The target is the C-terminal (+)RNA virus helicase domain of replicase polyprotein 1ab from simian hemorrhagic fever virus.

Target sequence: HAIYRFGQNICNAIQPCYSTKLVSQRQGDTEVIFQTKFAPRGKVLTPYHRDRVGAAVTIDSSQGSTYDVVTLYLPTKGSLTLARGLVGITRARERLYVYDPHHQLAKYFNLQPSSTTIRPHAVVIDGKARVMLSD

Starting nanobody, numbered sequentially along the chain: EVQLLESGGGEVQPGGSLRLSCAASGFTFSRYIMSWYRQAPGKQREWVSTIFPNGATEYAESVKGRFTISRDNAKNTLYLQMSSLRAEDTAVYYCAALYLSLPRGRISFYWGQGTLVTVKP

Every structure and effect we discuss comes from a computer model of the interface, not from measurement.

We begin with the starting nanobody as our reference and look at Y99E, in CDR3, where the tyrosine rests against the target's Y18. The change is predicted to be unfavorable for binding. The glutamate finds no lasting partner, and hydrogen bonds shift further along the loop. A charged group is probably a poor substitute for a ring beside this aromatic residue.

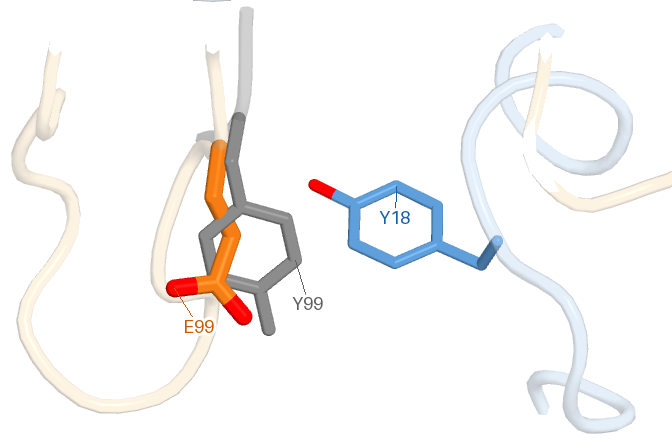
Y99E beside target Y18, with the old side chain in gray, the new one in orange and the target in blue. Here and below, any dashes link polar atoms that lie close in one sampled model; the text follows the consensus of the predictions, so the two can differ.

Further along CDR3, G105L replaces a glycine that only grazes target Q63, G64 and R91. The prediction here is affinity-neutral. The leucine reaches target R5, F6, T90 and R91, but the binder's R104 loses its backbone hydrogen bond to target G64, so gains and losses may cancel.

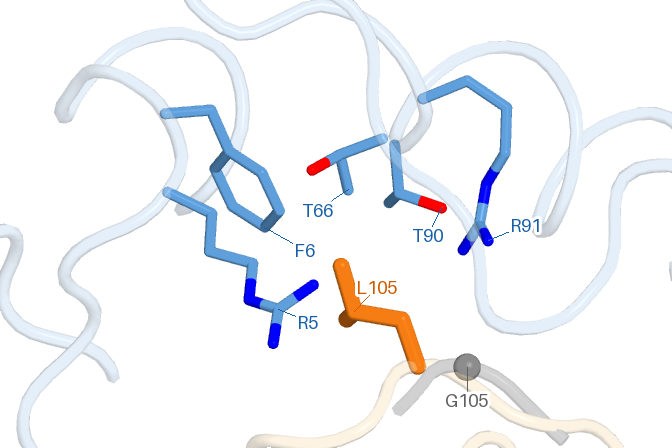
G105L with target R5, F6, T90 and R91.

Next door, R106N changes an arginine that brushes target Q63. For this variant, the predicted strength of binding shrinks. The asparagine hydrogen-bonds to the backbone of target G64, while binder R104 lets go of it. G105L loses the same bond without penalty, so these contacts don't readily explain the drop.

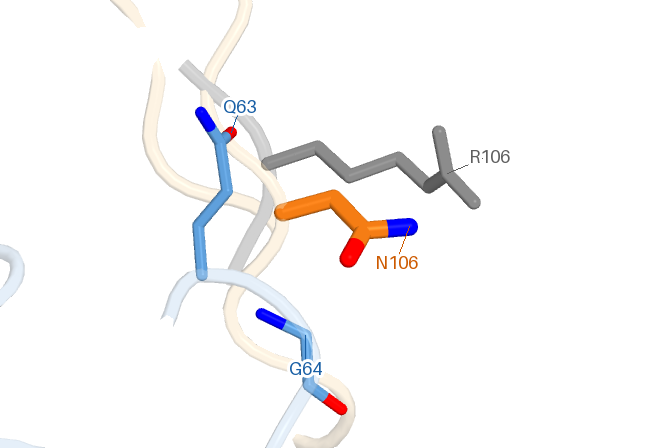
R106N with target Q63 and G64.

I107L alters a CDR3 isoleucine that touches target Q63, A83 and V87. All told, this variant is predicted to bind more strongly, and it becomes the reference. The leucine keeps A83, V87 and a hydrogen bond from its backbone to Q63. It gains no partner, so perhaps branching further from the backbone simply fits this nonpolar patch better.

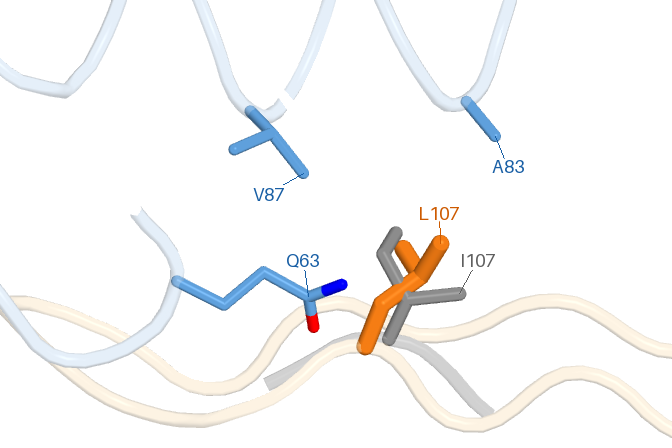
I107L with target Q63, A83 and V87.

Over in CDR2, F52M replaces a ring lying against target P16, C17 and L82. The change is computed to be neutral for binding, and we keep phenylalanine. Methionine touches the same residues, which suggests that a flexible nonpolar chain can cover this surface about as well.

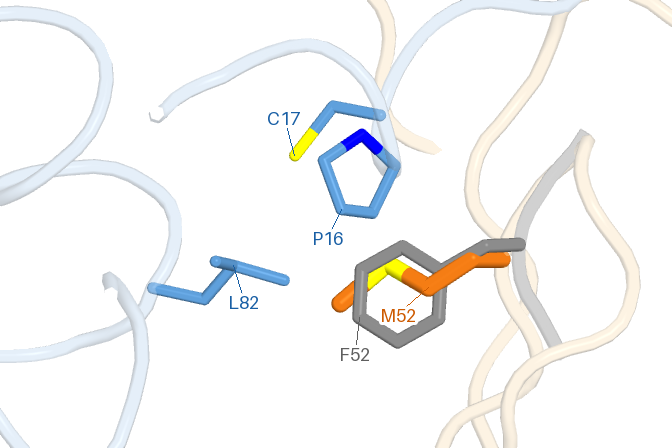
F52M with target P16, C17 and L82.

Also in CDR2, E58I replaces a glutamate with no consistent target contact. The model marks it as affinity-enhancing, and we carry it forward. The isoleucine settles against target Y108, and the binder's framework W47 now meets target K107 and Y108. Trading a charge for a hydrocarbon probably lets the interface extend onto this helix.

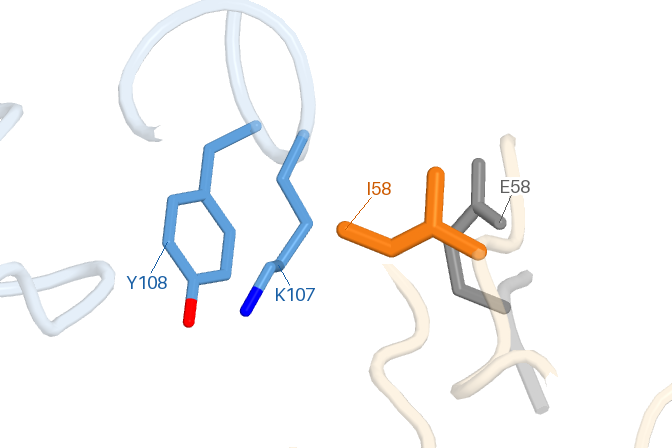
E58I with target K107 and Y108.

P53I changes a CDR2 proline nestled against target C17, Y18 and S19. The predicted strength of binding holds, so the reference stays. Isoleucine keeps those neighbors and adds a backbone hydrogen bond with target P16. Binder Y99 and L107 each lose some packing, which may offset that gain.

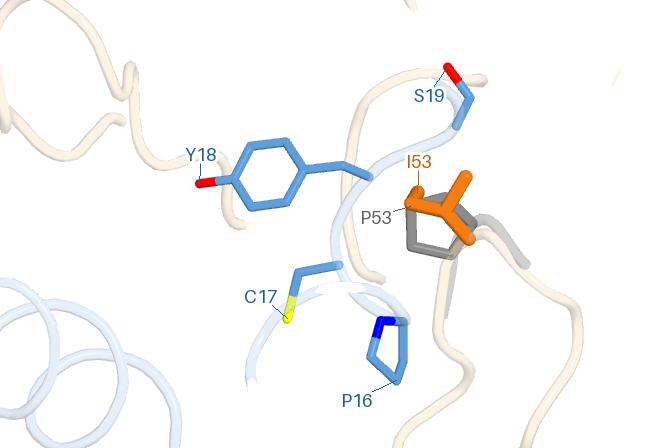
P53I with target P16, C17, Y18 and S19.

Back in CDR3, R106L replaces the arginine, which now skims target Q63 and G64. Overall, this variant is expected to bind much like the reference. The leucine leans on Q63 as binder L107 eases away from it. Positive charge therefore seems dispensable at position 106.

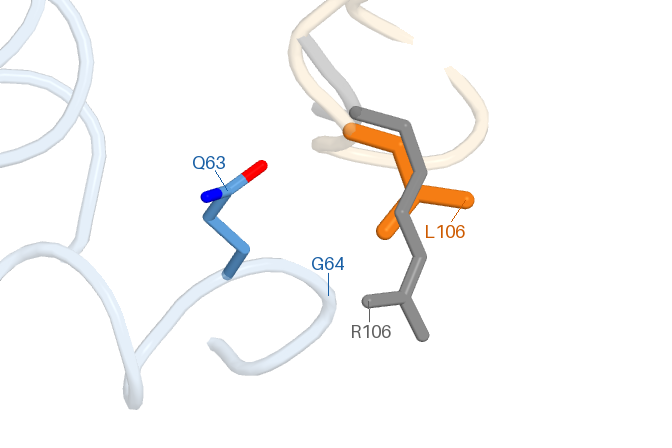
R106L with target Q63 and G64.

P103R changes a CDR3 proline whose backbone hydrogen-bonds to target R5. It is predicted to be favorable for binding, and it joins the reference. Yet the arginine has no stable partner on the target, so contacts don't explain the gain. Greater loop freedom or longer-range electrostatics might contribute.

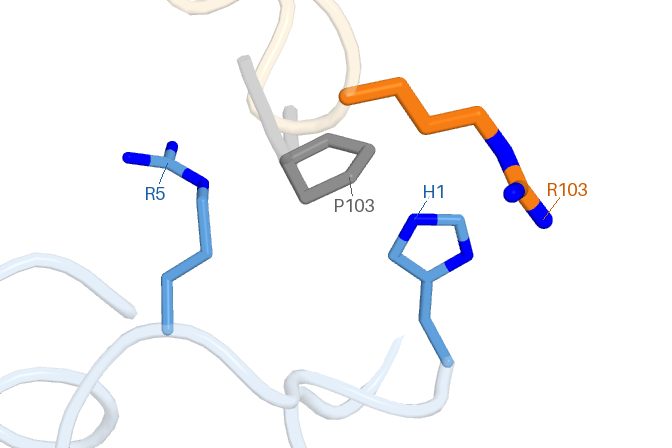
P103R with target H1 and R5.

F52Y adds a hydroxyl to the CDR2 ring that covers target P16, C17 and L82. The predicted effect is affinity-reducing. The tyrosine keeps that packing and hydrogen-bonds to the backbone of target Y108, while binder R103 gains a salt bridge to target D135. None of this accounts for a loss, though stripping water from the hydroxyl may cost more than its bond returns.

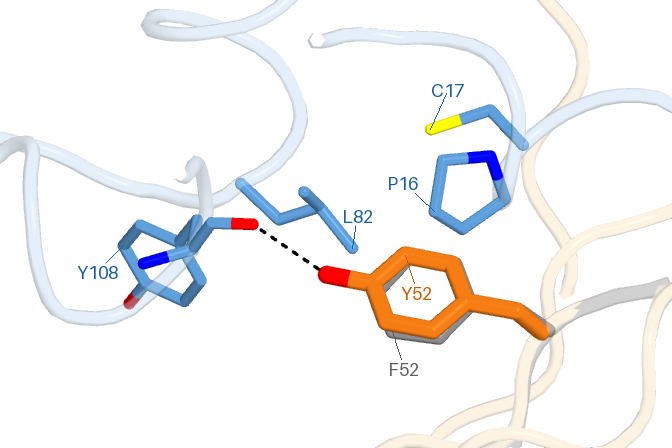
F52Y with target P16, C17, L82 and Y108.

Now consider L100M. This CDR3 leucine sits on target L86 and V87, with its backbone hydrogen-bonded to target Y18. The modelled strength of binding persists, and leucine stays. Methionine preserves those contacts and also reaches target T90, so a slender, flexible chain appears to fit without adding much.

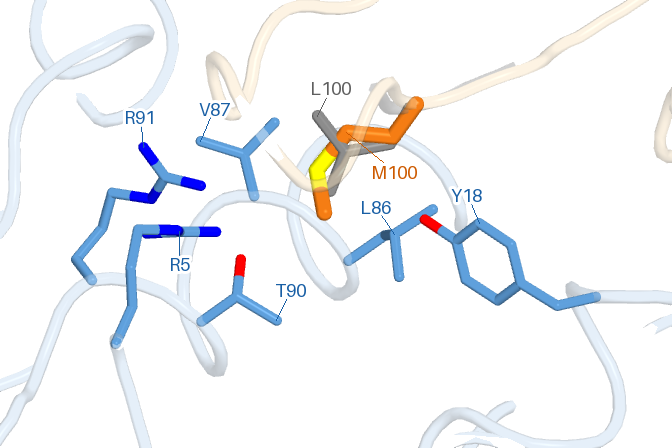
L100M with target Y18, L86, V87 and T90.

In CDR1, R31W replaces an arginine that scarcely reaches target C17. On balance, the variant is predicted to bind about as before. Even tryptophan makes only glancing contact with target C17 and S19, suggesting that this position is too peripheral for bulk to help.

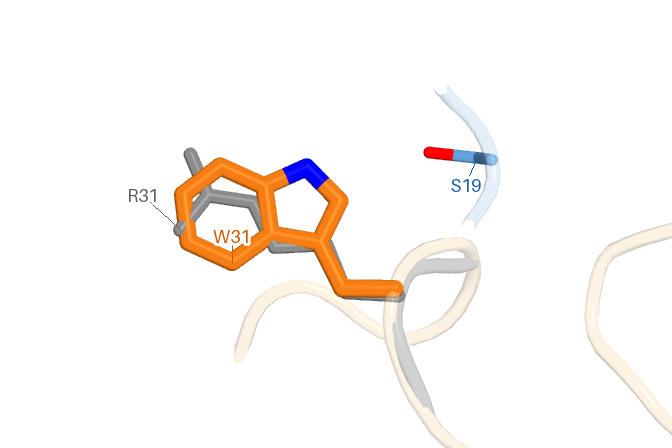
R31W near target S19.

We return to F52M, now alongside I58 and R103, with the phenylalanine still on target P16, C17 and L82. The change is predicted to be neutral for binding. Methionine again covers the same patch, although binder L98 slips off L82. Tolerance in both backgrounds suggests that nonpolar character matters more here than aromaticity.

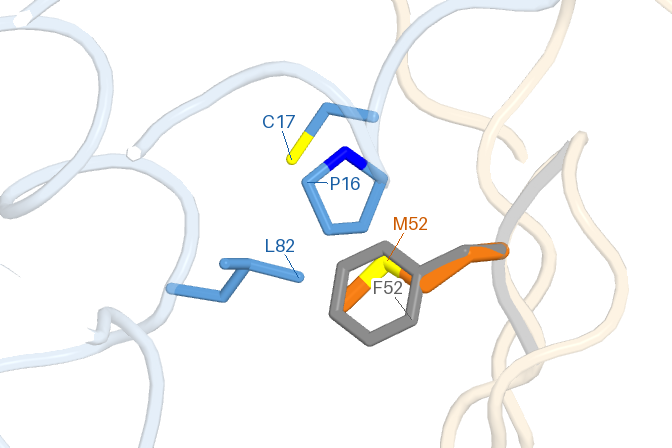
F52M in the later background, with target P16, C17 and L82.

I33L changes a CDR1 isoleucine in contact with target C17. It comes out as affinity-neutral in the model, and isoleucine remains. Leucine keeps C17 and adds target L82. Either aliphatic shape seems adequate for this nonpolar spot.

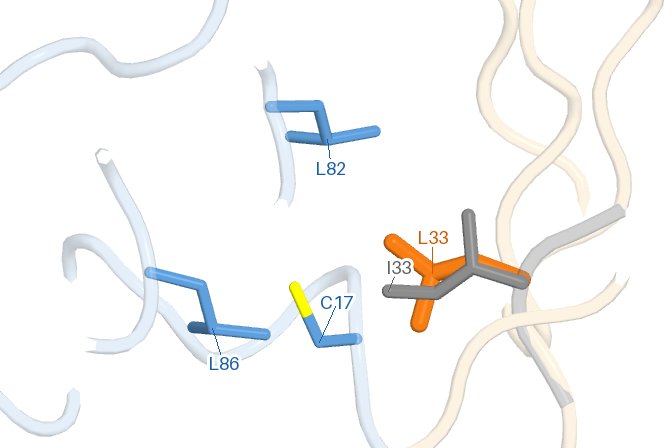
I33L with target C17, L82 and L86.

L100I moves the branch point of the CDR3 leucine that lies on target L86 and V87. The predicted strength of binding shrinks sharply. Isoleucine keeps L86 and the bond to target Y18 but loses V87, and binder Y99, L102 and G105 also give up contacts. Branching next to the backbone may unseat the surrounding loop.

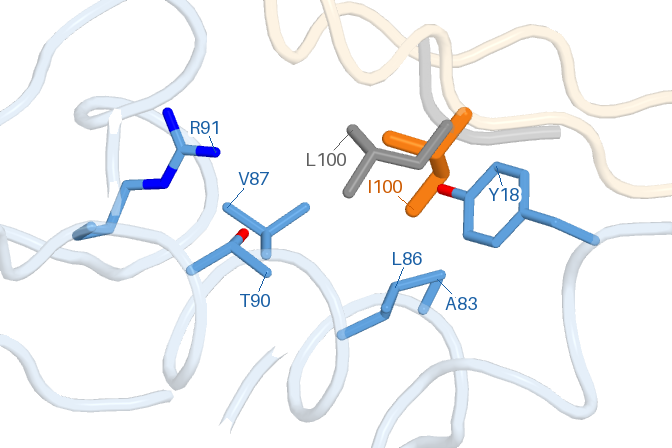
L100I with target Y18, L86 and V87.

L102W enlarges a CDR3 leucine tucked among target I3, I14, Y18 and L22. All told, this variant is predicted to bind far more weakly. Tryptophan retains I3, Y18 and a backbone hydrogen bond to target R5, but exchanges I14 and L22 for target H1 and A2. The ring is probably too large for the hydrophobic recess that leucine occupies.

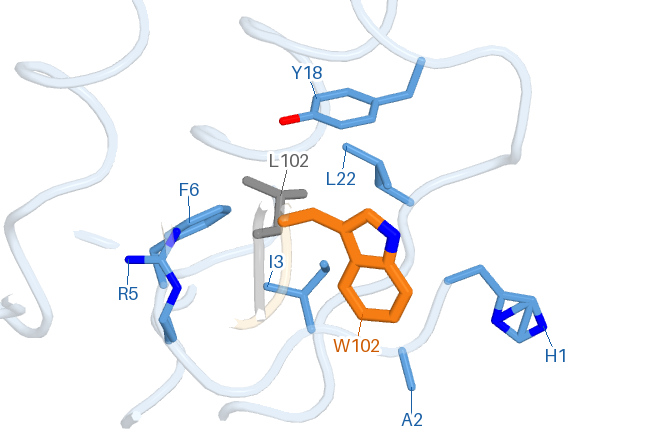
L102W with target H1, A2, I3, Y18 and L22.

I33K puts a lysine in place of the CDR1 isoleucine touching target C17. It is computed to be strongly unfavorable for binding. The model cannot place this nanobody reliably, so we have no new contacts to inspect. Since leucine is tolerated, burying a charge is a plausible cause.

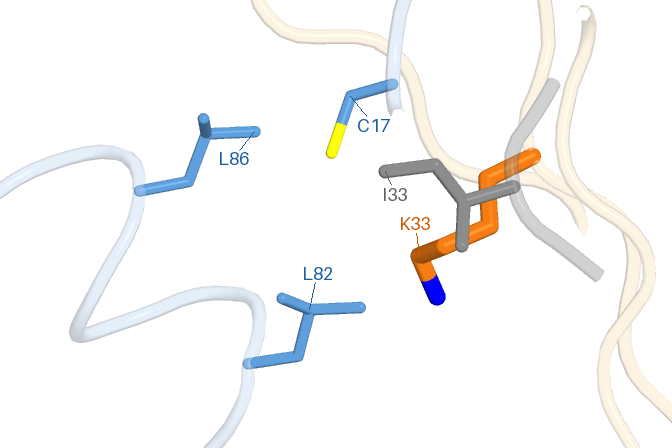
I33K with target C17, L82 and L86.

L100Q brings an amide to the CDR3 position where leucine meets target L86 and V87. The prediction is affinity-neutral, and the reference stands. Glutamine maintains the leucine's contacts and hydrogen-bonds to target T90 and R91. Those partners may repay the cost of burying a polar group.

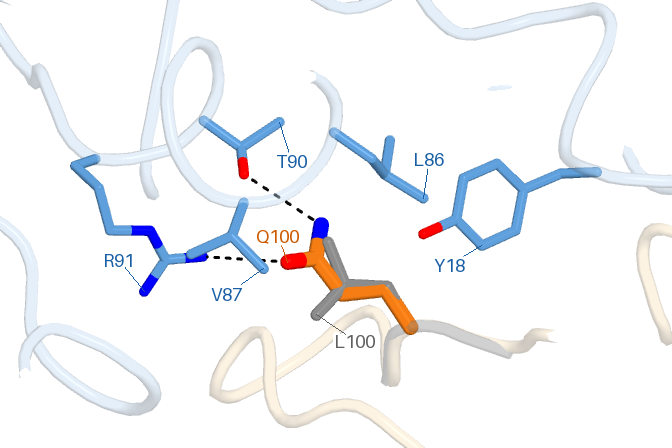
L100Q with target Y18, L86, V87, T90 and R91.

L100W swaps that same leucine, on target L86 and V87, for tryptophan. The expected strength of binding falls steeply. The ring keeps both contacts and reaches target R91, but binder Y99, L102 and G105 lose contacts, much as they do with L100I. Its bulk probably displaces the neighboring loop.

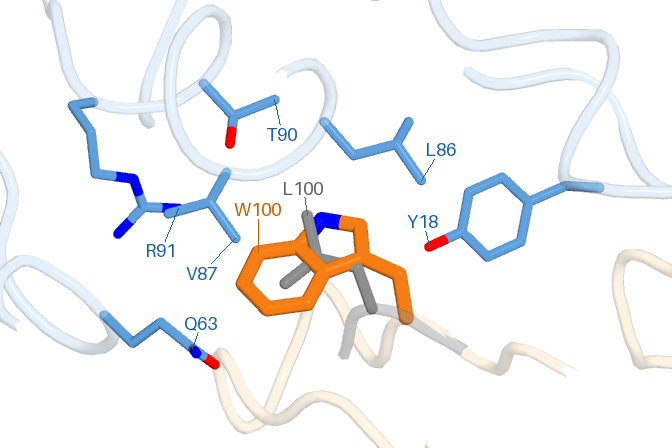
L100W with target Y18, L86, V87 and R91.

The best design overall carries I107L, E58I and P103R. Its interface is modelled with confidence, and it is predicted to bind far better than the starting nanobody.

Its sequence is: EVQLLESGGGEVQPGGSLRLSCAASGFTFSRYIMSWYRQAPGKQREWVSTIFPNGATIYAESVKGRFTISRDNAKNTLYLQMSSLRAEDTAVYYCAALYLSLRRGRLSFYWGQGTLVTVKP

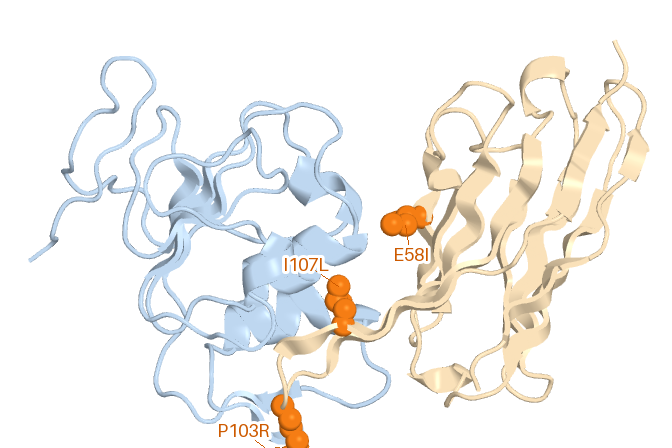
The final complex, with the target in pale blue, the binder in pale orange and the side chains from I107L, E58I and P103R as orange spheres.

So what does this target want from a binder? The predictions favor a CDR3 built around leucines: L100 on target L86 and V87, L102 among target I3, I14, Y18 and L22, and L107 against target Q63 and V87, each also held by a backbone hydrogen bond. Position 100 accepts methionine or glutamine too. Nearby, they prefer tyrosine to glutamate at 99 and, for less clear reasons, arginine to proline at 103.

Outside CDR3, they favor nonpolar side chains: isoleucine or leucine at 33 beside target C17, phenylalanine or methionine at 52 over target P16, C17 and L82, and isoleucine at 58 against target Y108.

They argue most strongly against lysine at 33, isoleucine at 100 and tryptophan at 100 or 102, and also against tyrosine at 52 and asparagine at 106. In these models, a side chain's shape and polarity are a better guide than the extra contacts it makes.